Biochemist: How does a binder grip a mostly greasy, helical surface with few polar side chains to pair with? That is the problem at this site on 3-demethoxyubiquinol 3-hydroxylase from Alphaproteobacteria.

The target sequence is: MAVKKKLKKLKPQDKKLIEEIIRVDHAGEHGATQIYRGQLAIFNENTEFGKEIKEMAEQEEIHKSTFDELIVKEDVKPTIMFPIWNIAGYALGVGTALLGKKAAMACTVAVEEVIGQHYEEQAEELKKRKINPQLLKTVKKFREDELEHHDTGVEHQAEMTTGYVLLSKTIKQLCYTAIKISKKY

The starting design, a two-helix minibinder of 64 residues, is: SPELDRQIRDTITLIADTIAEILAVKRAGDGPANQAELERLIASLLRAIVRLLTLYFEKVERAQ

In silico complex, binder last:
Amino acid sequence: MAVKKKLKKLKPQDKKLIEEIIRVDHAGEHGATQIYRGQLAIFNENTEFGKEIKEMAEQEEIHKSTFDELIVKEDVKPTIMFPIWNIAGYALGVGTALLGKKAAMACTVAVEEVIGQHYEEQAEELKKRKINPQLLKTVKKFREDELEHHDTGVEHQAEMTTGYVLLSKTIKQLCYTAIKISKKY
Amino acid sequence: SPELDRQIRDTITLIADTIAEILAVKRAGDGPANQAELERLIASLLRAIVRLLTLYFEKVERAQ
């Protein structure tokens, strides 16, 4: 006897919101993995600092894998922006890592601040509409993980990098644009 | 559009060339002049990434 799935029929606008959340988060986690991949192309993963980056990268891979499953389970079209994420994320990671540890961590902190804020906004909307409690739980958990990555970056003196304000602002603008595009495509 | 595709390829090439320049400056030394040049090159890299996003978004819009 098959276990019957007890899901409420979603309104079209609620289904659209869930699809947008999964697509955006899947894209964002992929972009984060590319940034860390770029940083690890420069920093030796066997040093204490490189091991910390590797640990953050592995956690982002787990996050991405979770959204890979949700893409399939919820029949969501993944973003068509993946070719751009591969190039832009990797280039950003390599470029900031070549400037040094503080600049690489400034990139990480900026990205984690945008992703963390976005996860919080998603959680509030899911809670307000009272839909998809599993996705709400996932988004809240992953926000906690991003805050840890943020704190790691601050501990490595991200805010002490030369030109921090301009670098951070520019990276955040890239992230906001990427989120906006991934909501639609 | 062949023009848009060429612009995308040229921007990807610019990103790669900018990374190569950053690497070359880094290998050449760590003096104040090198640091200023690295900062200029990272600003150029960020502008190229922004341009790549803009061009790719336009390509996606035309395909709709």

Structural biologist: Every structure and binding outcome I describe is predicted by computation; none is measured.

Biochemist: Is binding lost with Ile42→Phe and Leu45→Pro, both in the binder's second helix?

Structural biologist: Yes, predicted binding declines. Originally, Ile42 rests on the target's Gly95, Thr96 and Leu99, and Leu45 on its Ala91. The variant cannot be placed reliably on the target. Proline may disrupt the helix, though the swaps are not separated here. The starting design remains the current lead.

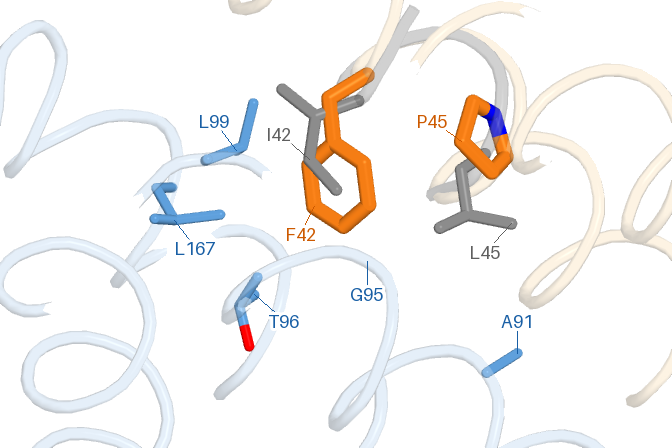
Ile42→Phe and Leu45→Pro near target Ala91, Gly95 and Leu99, with old side chains gray, new ones orange and target residues blue. Only one of the repeated predictions is pictured each time, with dashes for its possible hydrogen bonds; the description keeps to bonds found in a majority of the models.

Biochemist: I'm curious whether Ile42→Phe with Phe57→Val holds the target more firmly than the current lead does.

Structural biologist: Yes, far more firmly in the prediction. Phe42 keeps the isoleucine's contacts and also reaches target Leu167. Further along the helix, Val57 retains target Ile181 but gives up Tyr185, while binder Glu39 leaves target Thr162. The ring at 42 may fill its hydrophobic patch better, but neither swap can take sole credit. Both enter the current lead.

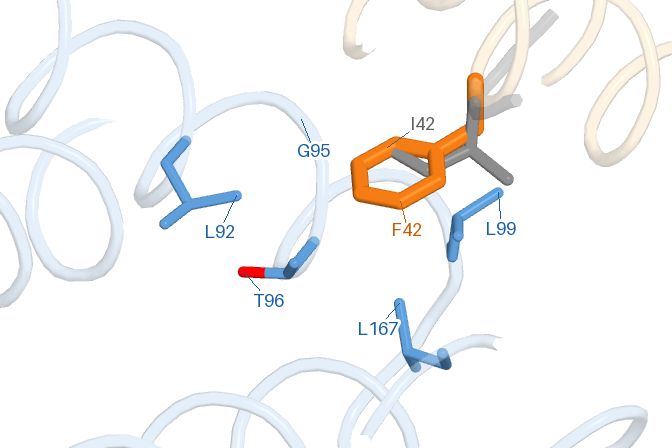
Ile42→Phe among target Leu92, Gly95, Thr96, Leu99 and Leu167.

Biochemist: Tell me whether the Tyr56→Met variant gains or loses affinity.

Structural biologist: It loses a great deal of predicted affinity. Both side chains lie against the target's Met81 and Ile84 from late in the second helix. With the partners unchanged, I can only infer that a broad, rigid ring covers them better than a flexible chain.

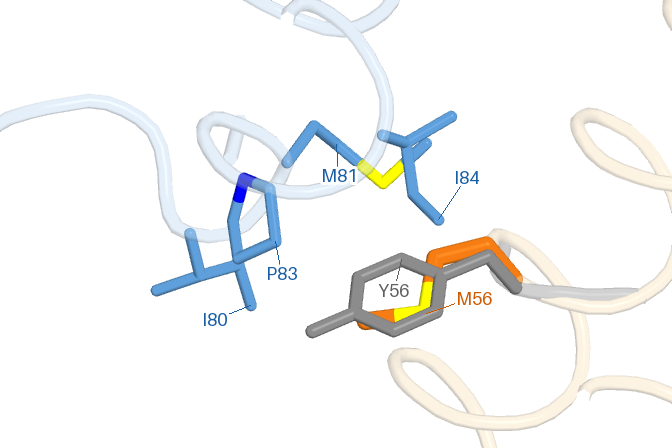
Tyr56→Met beside target Met81 and Ile84.

Biochemist: What would you anticipate from Tyr56→Leu together with Val60→Phe?

Structural biologist: A steep decline in modelled binding. In the current lead, Tyr56 covers target Met81 and Ile84, and Val60, a turn later, meets target Ile80 and Tyr185. No dependable bound arrangement emerges for the variant. Removing one ring, crowding in another, or both could be responsible.

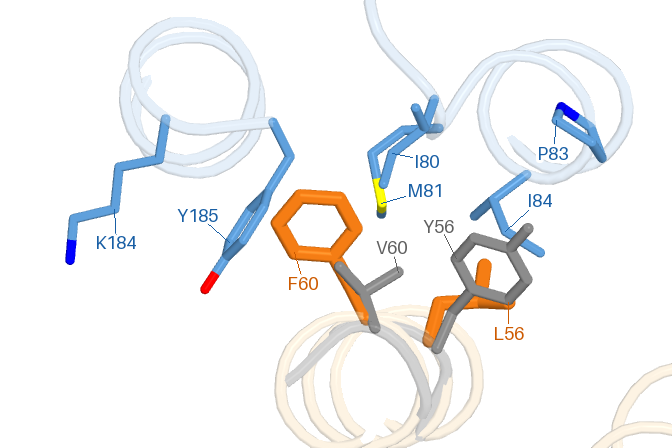
Tyr56→Leu and Val60→Phe laid onto the earlier design's pose, near target Ile80, Met81, Ile84 and Tyr185.

Biochemist: Is the Tyr56→Gln variant worth synthesizing if I want tighter binding?

Structural biologist: No, it is predicted to bind worse. Glutamine still reaches target Met81 and Ile84, and binder Leu53 picks up target Ile181. A polar amide is probably a poor substitute for an aromatic face against those greasy side chains, so Tyr56 stays.

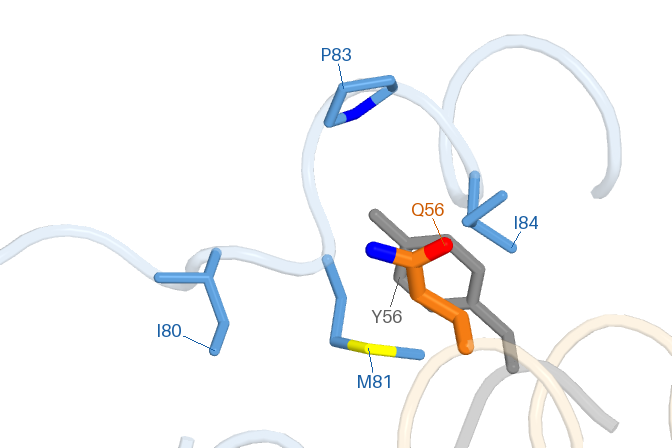
Tyr56→Gln with target Ile80, Met81, Pro83 and Ile84.

Biochemist: Is binding impaired by Gln64→Val, at the binder's C-terminus?

Structural biologist: Yes, the prediction has it impaired. Glutamine lies against target Tyr185, whereas valine only grazes it. The shorter, branched side chain seems to lack the reach.

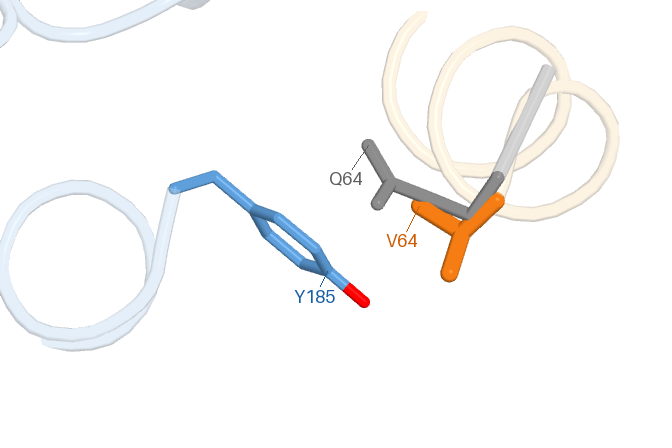
Gln64→Val next to target Tyr185.

Biochemist: Do we lose binding with Leu52→Phe, in the second helix?

Structural biologist: Yes, computed binding falls. Either residue contacts target Ile84 and Ile87. Binder Ile49, Leu53 and Tyr56 gain contacts with target Ala91, Thr177 and Pro83, respectively, while binder Glu61 loses its hydrogen bond to target Tyr185. The ring may shift how the helix sits, but these mixed changes don't establish a cause.

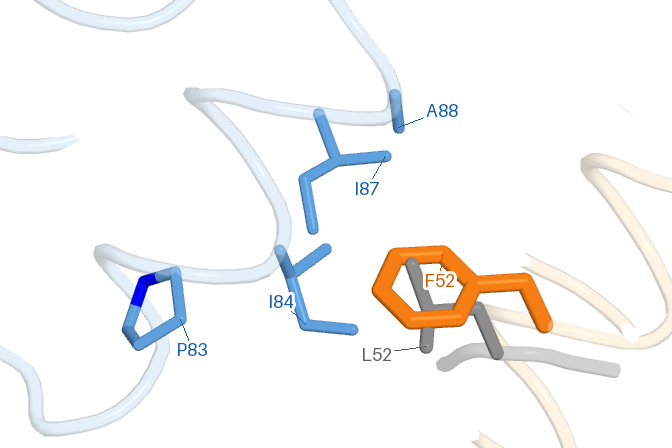
Leu52→Phe near target Pro83, Ile84, Ile87 and Ala88.

Biochemist: I'd like your insight on Lys26→His, in the first helix. Is the target held more firmly than by the current lead?

Structural biologist: No, far less firmly, as modelled. Lysine hardly reaches target Leu98, and histidine settles against it. That added contact leaves the decline unexplained.

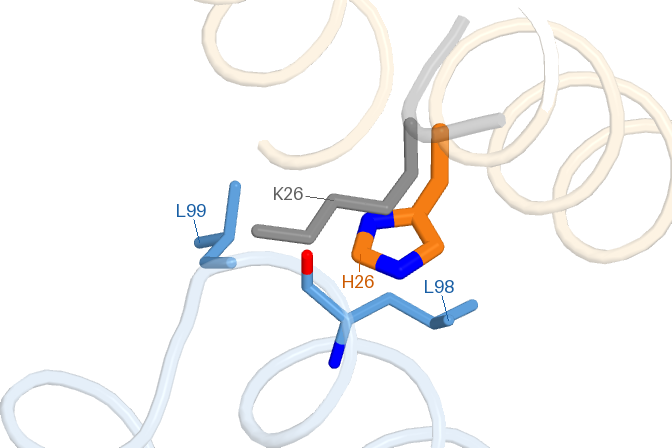
Lys26→His beside target Leu98 and Leu99.

Biochemist: Does the Phe42→Tyr variant gain or lose affinity?

Structural biologist: Its predicted affinity drops sharply. Tyrosine meets the same target residues as phenylalanine: Gly95, Thr96, Leu99 and Leu167. The only addition is a hydroxyl, so I suspect this largely nonpolar patch has no room for it, or cannot repay the cost of stripping away its water.

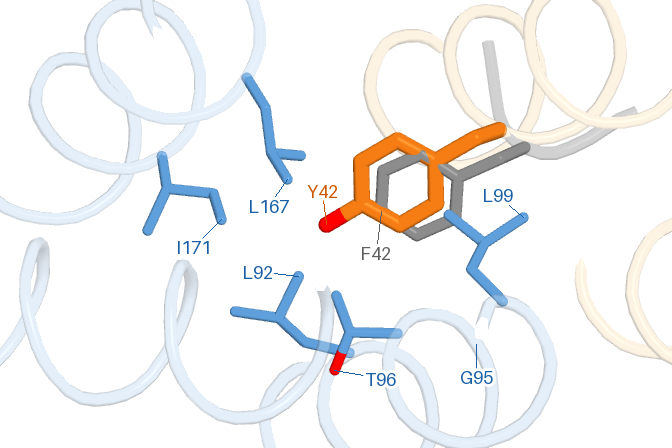
Phe42→Tyr among target Gly95, Thr96, Leu99, Leu167 and Ile171.

Biochemist: If Leu38→Phe went into the second helix, what would you expect?

Structural biologist: I would expect much weaker binding. Leucine only brushes target Leu99 in the current lead, while phenylalanine makes fuller contact. The contacts don't account for the loss, and Leu38 stays.

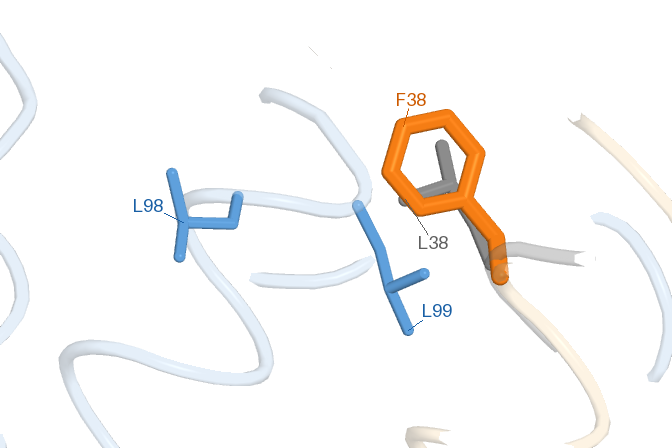
Leu38→Phe near target Leu98 and Leu99.

Biochemist: For tighter binding, is the Leu23→Pro variant worth making?

Structural biologist: Probably not; predicted binding is about the same. Both residues touch target Leu98 from the first helix. Proline lacks the backbone amide hydrogen that a helix normally uses, so I would be cautious about generalizing this tolerance. The current lead keeps leucine.

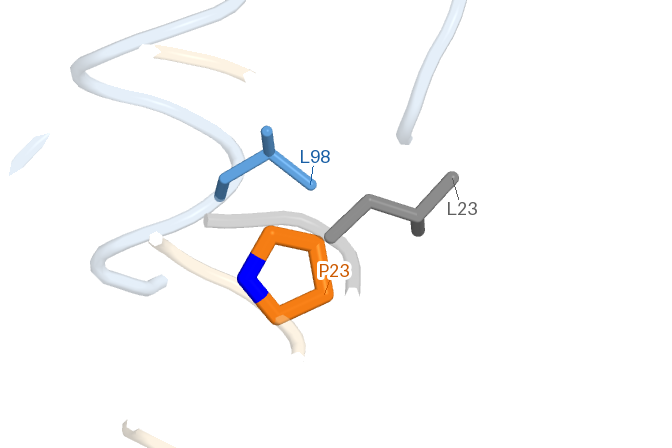
Leu23→Pro beside target Leu98.

Biochemist: Do Phe42→Val and Glu61→Gly together impair binding?

Structural biologist: Yes, severely, according to the prediction. Val42 keeps target Leu99 but loses Gly95, Thr96 and Leu167. Near the end of the same helix, Glu61 leans on target Tyr185 and hydrogen-bonds to it, whereas glycine scarcely meets it. Either loss could matter, and their shares can't be separated.

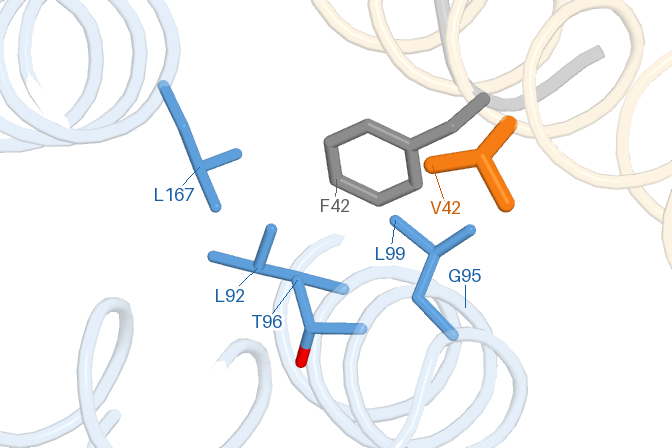
Phe42→Val with target Gly95, Thr96, Leu99 and Leu167.

Biochemist: Is binding lost with Val57→Ile?

Structural biologist: No, it is predicted to be preserved. Both branched side chains sit on target Ile181. Binder Ile49 gains target Ala91, while the hydrogen bond from binder Glu61 to target Tyr185 disappears, suggesting that this bond is not indispensable. With no clear advantage to isoleucine, Val57 stays.

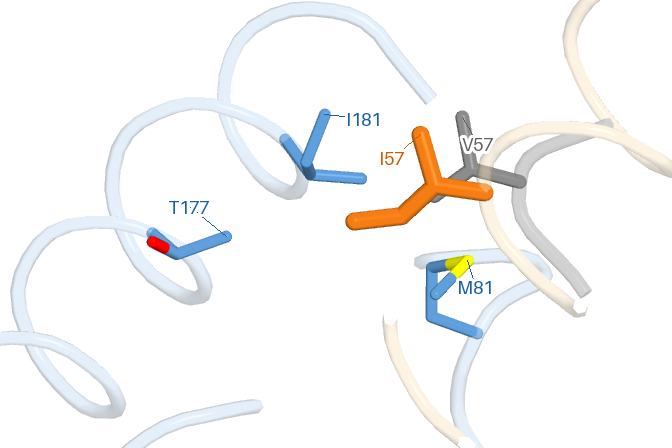
Val57→Ile near target Met81, Thr177 and Ile181.

Biochemist: I wonder whether Leu53→Ile leaves the target more firmly bound than the current lead does.

Structural biologist: Yes, much more firmly in the model. Leucine at this second-helix position touches target Ile84 and Trp85. Isoleucine keeps only Trp85, and binder Val57 now reaches target Met81. The two residues are isomers, so the likely explanation is shape: branching nearer the backbone may let the helix seat better. This variant becomes the current lead.

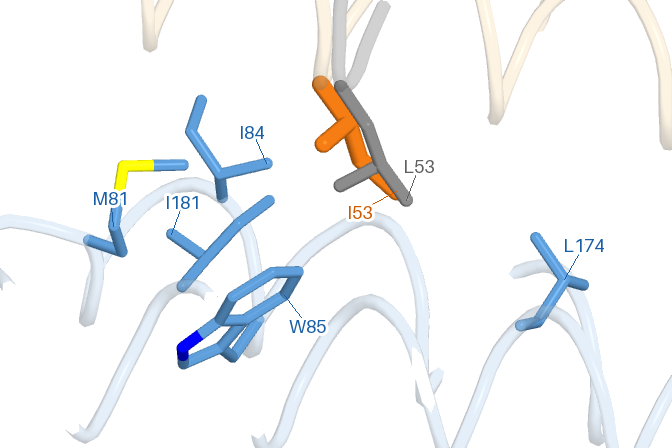
Leu53→Ile among target Met81, Ile84, Trp85, Leu174 and Ile181.

Biochemist: Tell me whether Ile22→Met, in the first helix, gains or loses affinity.

Structural biologist: It gains predicted affinity. Isoleucine contacts target Leu98, and methionine extends to Gly95 as well. Glycine has no side chain, which plausibly leaves a hollow for a long, flexible neighbor. Binder Lys26 also closes onto target Leu98, and binder Gln35 hydrogen-bonds to the backbone of target Leu99. Met22 joins the current lead.

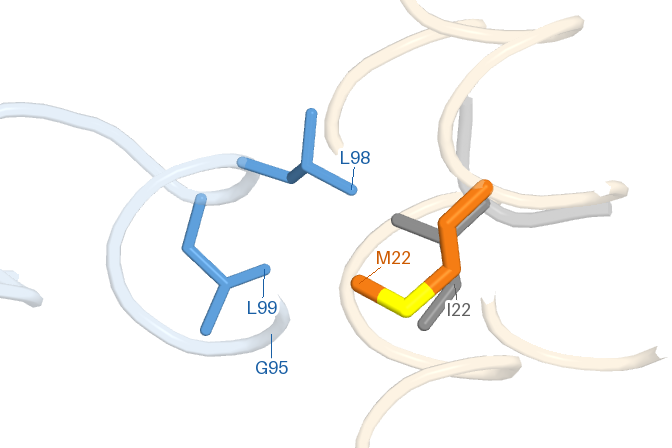
Ile22→Met beside target Gly95, Leu98 and Leu99.

Biochemist: What outcome would you anticipate for Ile19→Val, a turn earlier?

Structural biologist: Essentially no change in computed binding. Isoleucine rests on target Ala91, and valine on target Val94 instead. One small hydrophobic contact appears to replace another, and the swap is not carried forward.

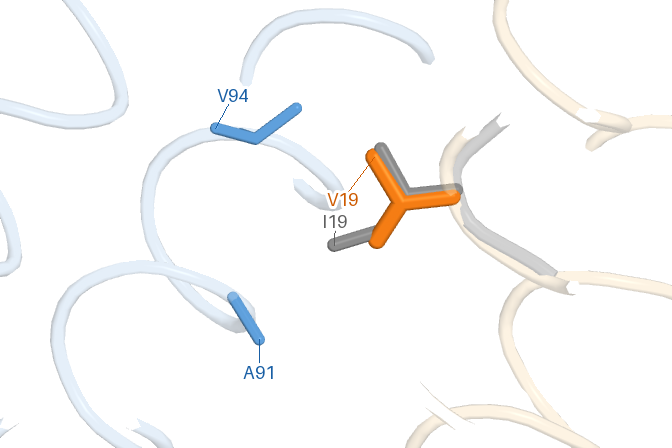
Ile19→Val near target Ala91 and Val94.

Biochemist: Which design comes out best overall?

Structural biologist: The one carrying Ile22→Met, Ile42→Phe, Leu53→Ile and Phe57→Val. It is predicted to bind far better than the start, with a confidently modelled interface.

Its sequence is: SPELDRQIRDTITLIADTIAEMLAVKRAGDGPANQAELERLFASLLRAIVRLITLYVEKVERAQ

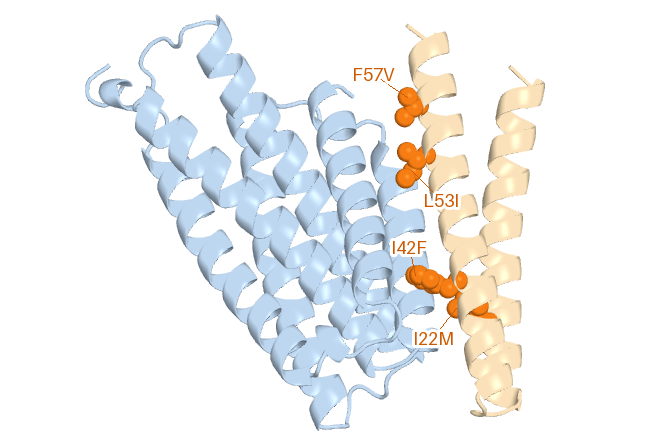
The whole final complex, with the target pale blue, the binder pale orange and side chains that differ from the start as orange spheres.

Biochemist: So what does this target want from a binder?

Structural biologist: The predictions favor a closely fitted hydrophobic face, carried mostly by the binder's second helix. They prefer phenylalanine at 42 against target Leu92, Gly95, Thr96, Leu99 and Leu167, isoleucine at 53 against target Trp85, and tyrosine at 56 over target Met81 and Ile84. At 57, valine and isoleucine serve about equally against target Ile181. Binder Leu45, Ile49, Leu52 and Val60 complete that aliphatic strip.

On the first helix, they favor methionine at 22, reaching target Gly95 and Leu98, while 19 and 23 tolerate the swaps considered. Polar binder residues line the edges: Lys26 by target Leu98, Gln35 at the backbone of target Leu99, and Glu61 and Gln64 by target Tyr185.

The predictions argue against adding a hydroxyl at 42, giving up the ring at 56, placing valine at 64, or introducing the rings considered at 26, 38 and 52. Proline at 45, valine at 42, phenylalanine at 60 and glycine at 61 are suspect too, though each appears only in a paired swap. Throughout, they favor a suitable shape and polarity at each position over simply adding contacts.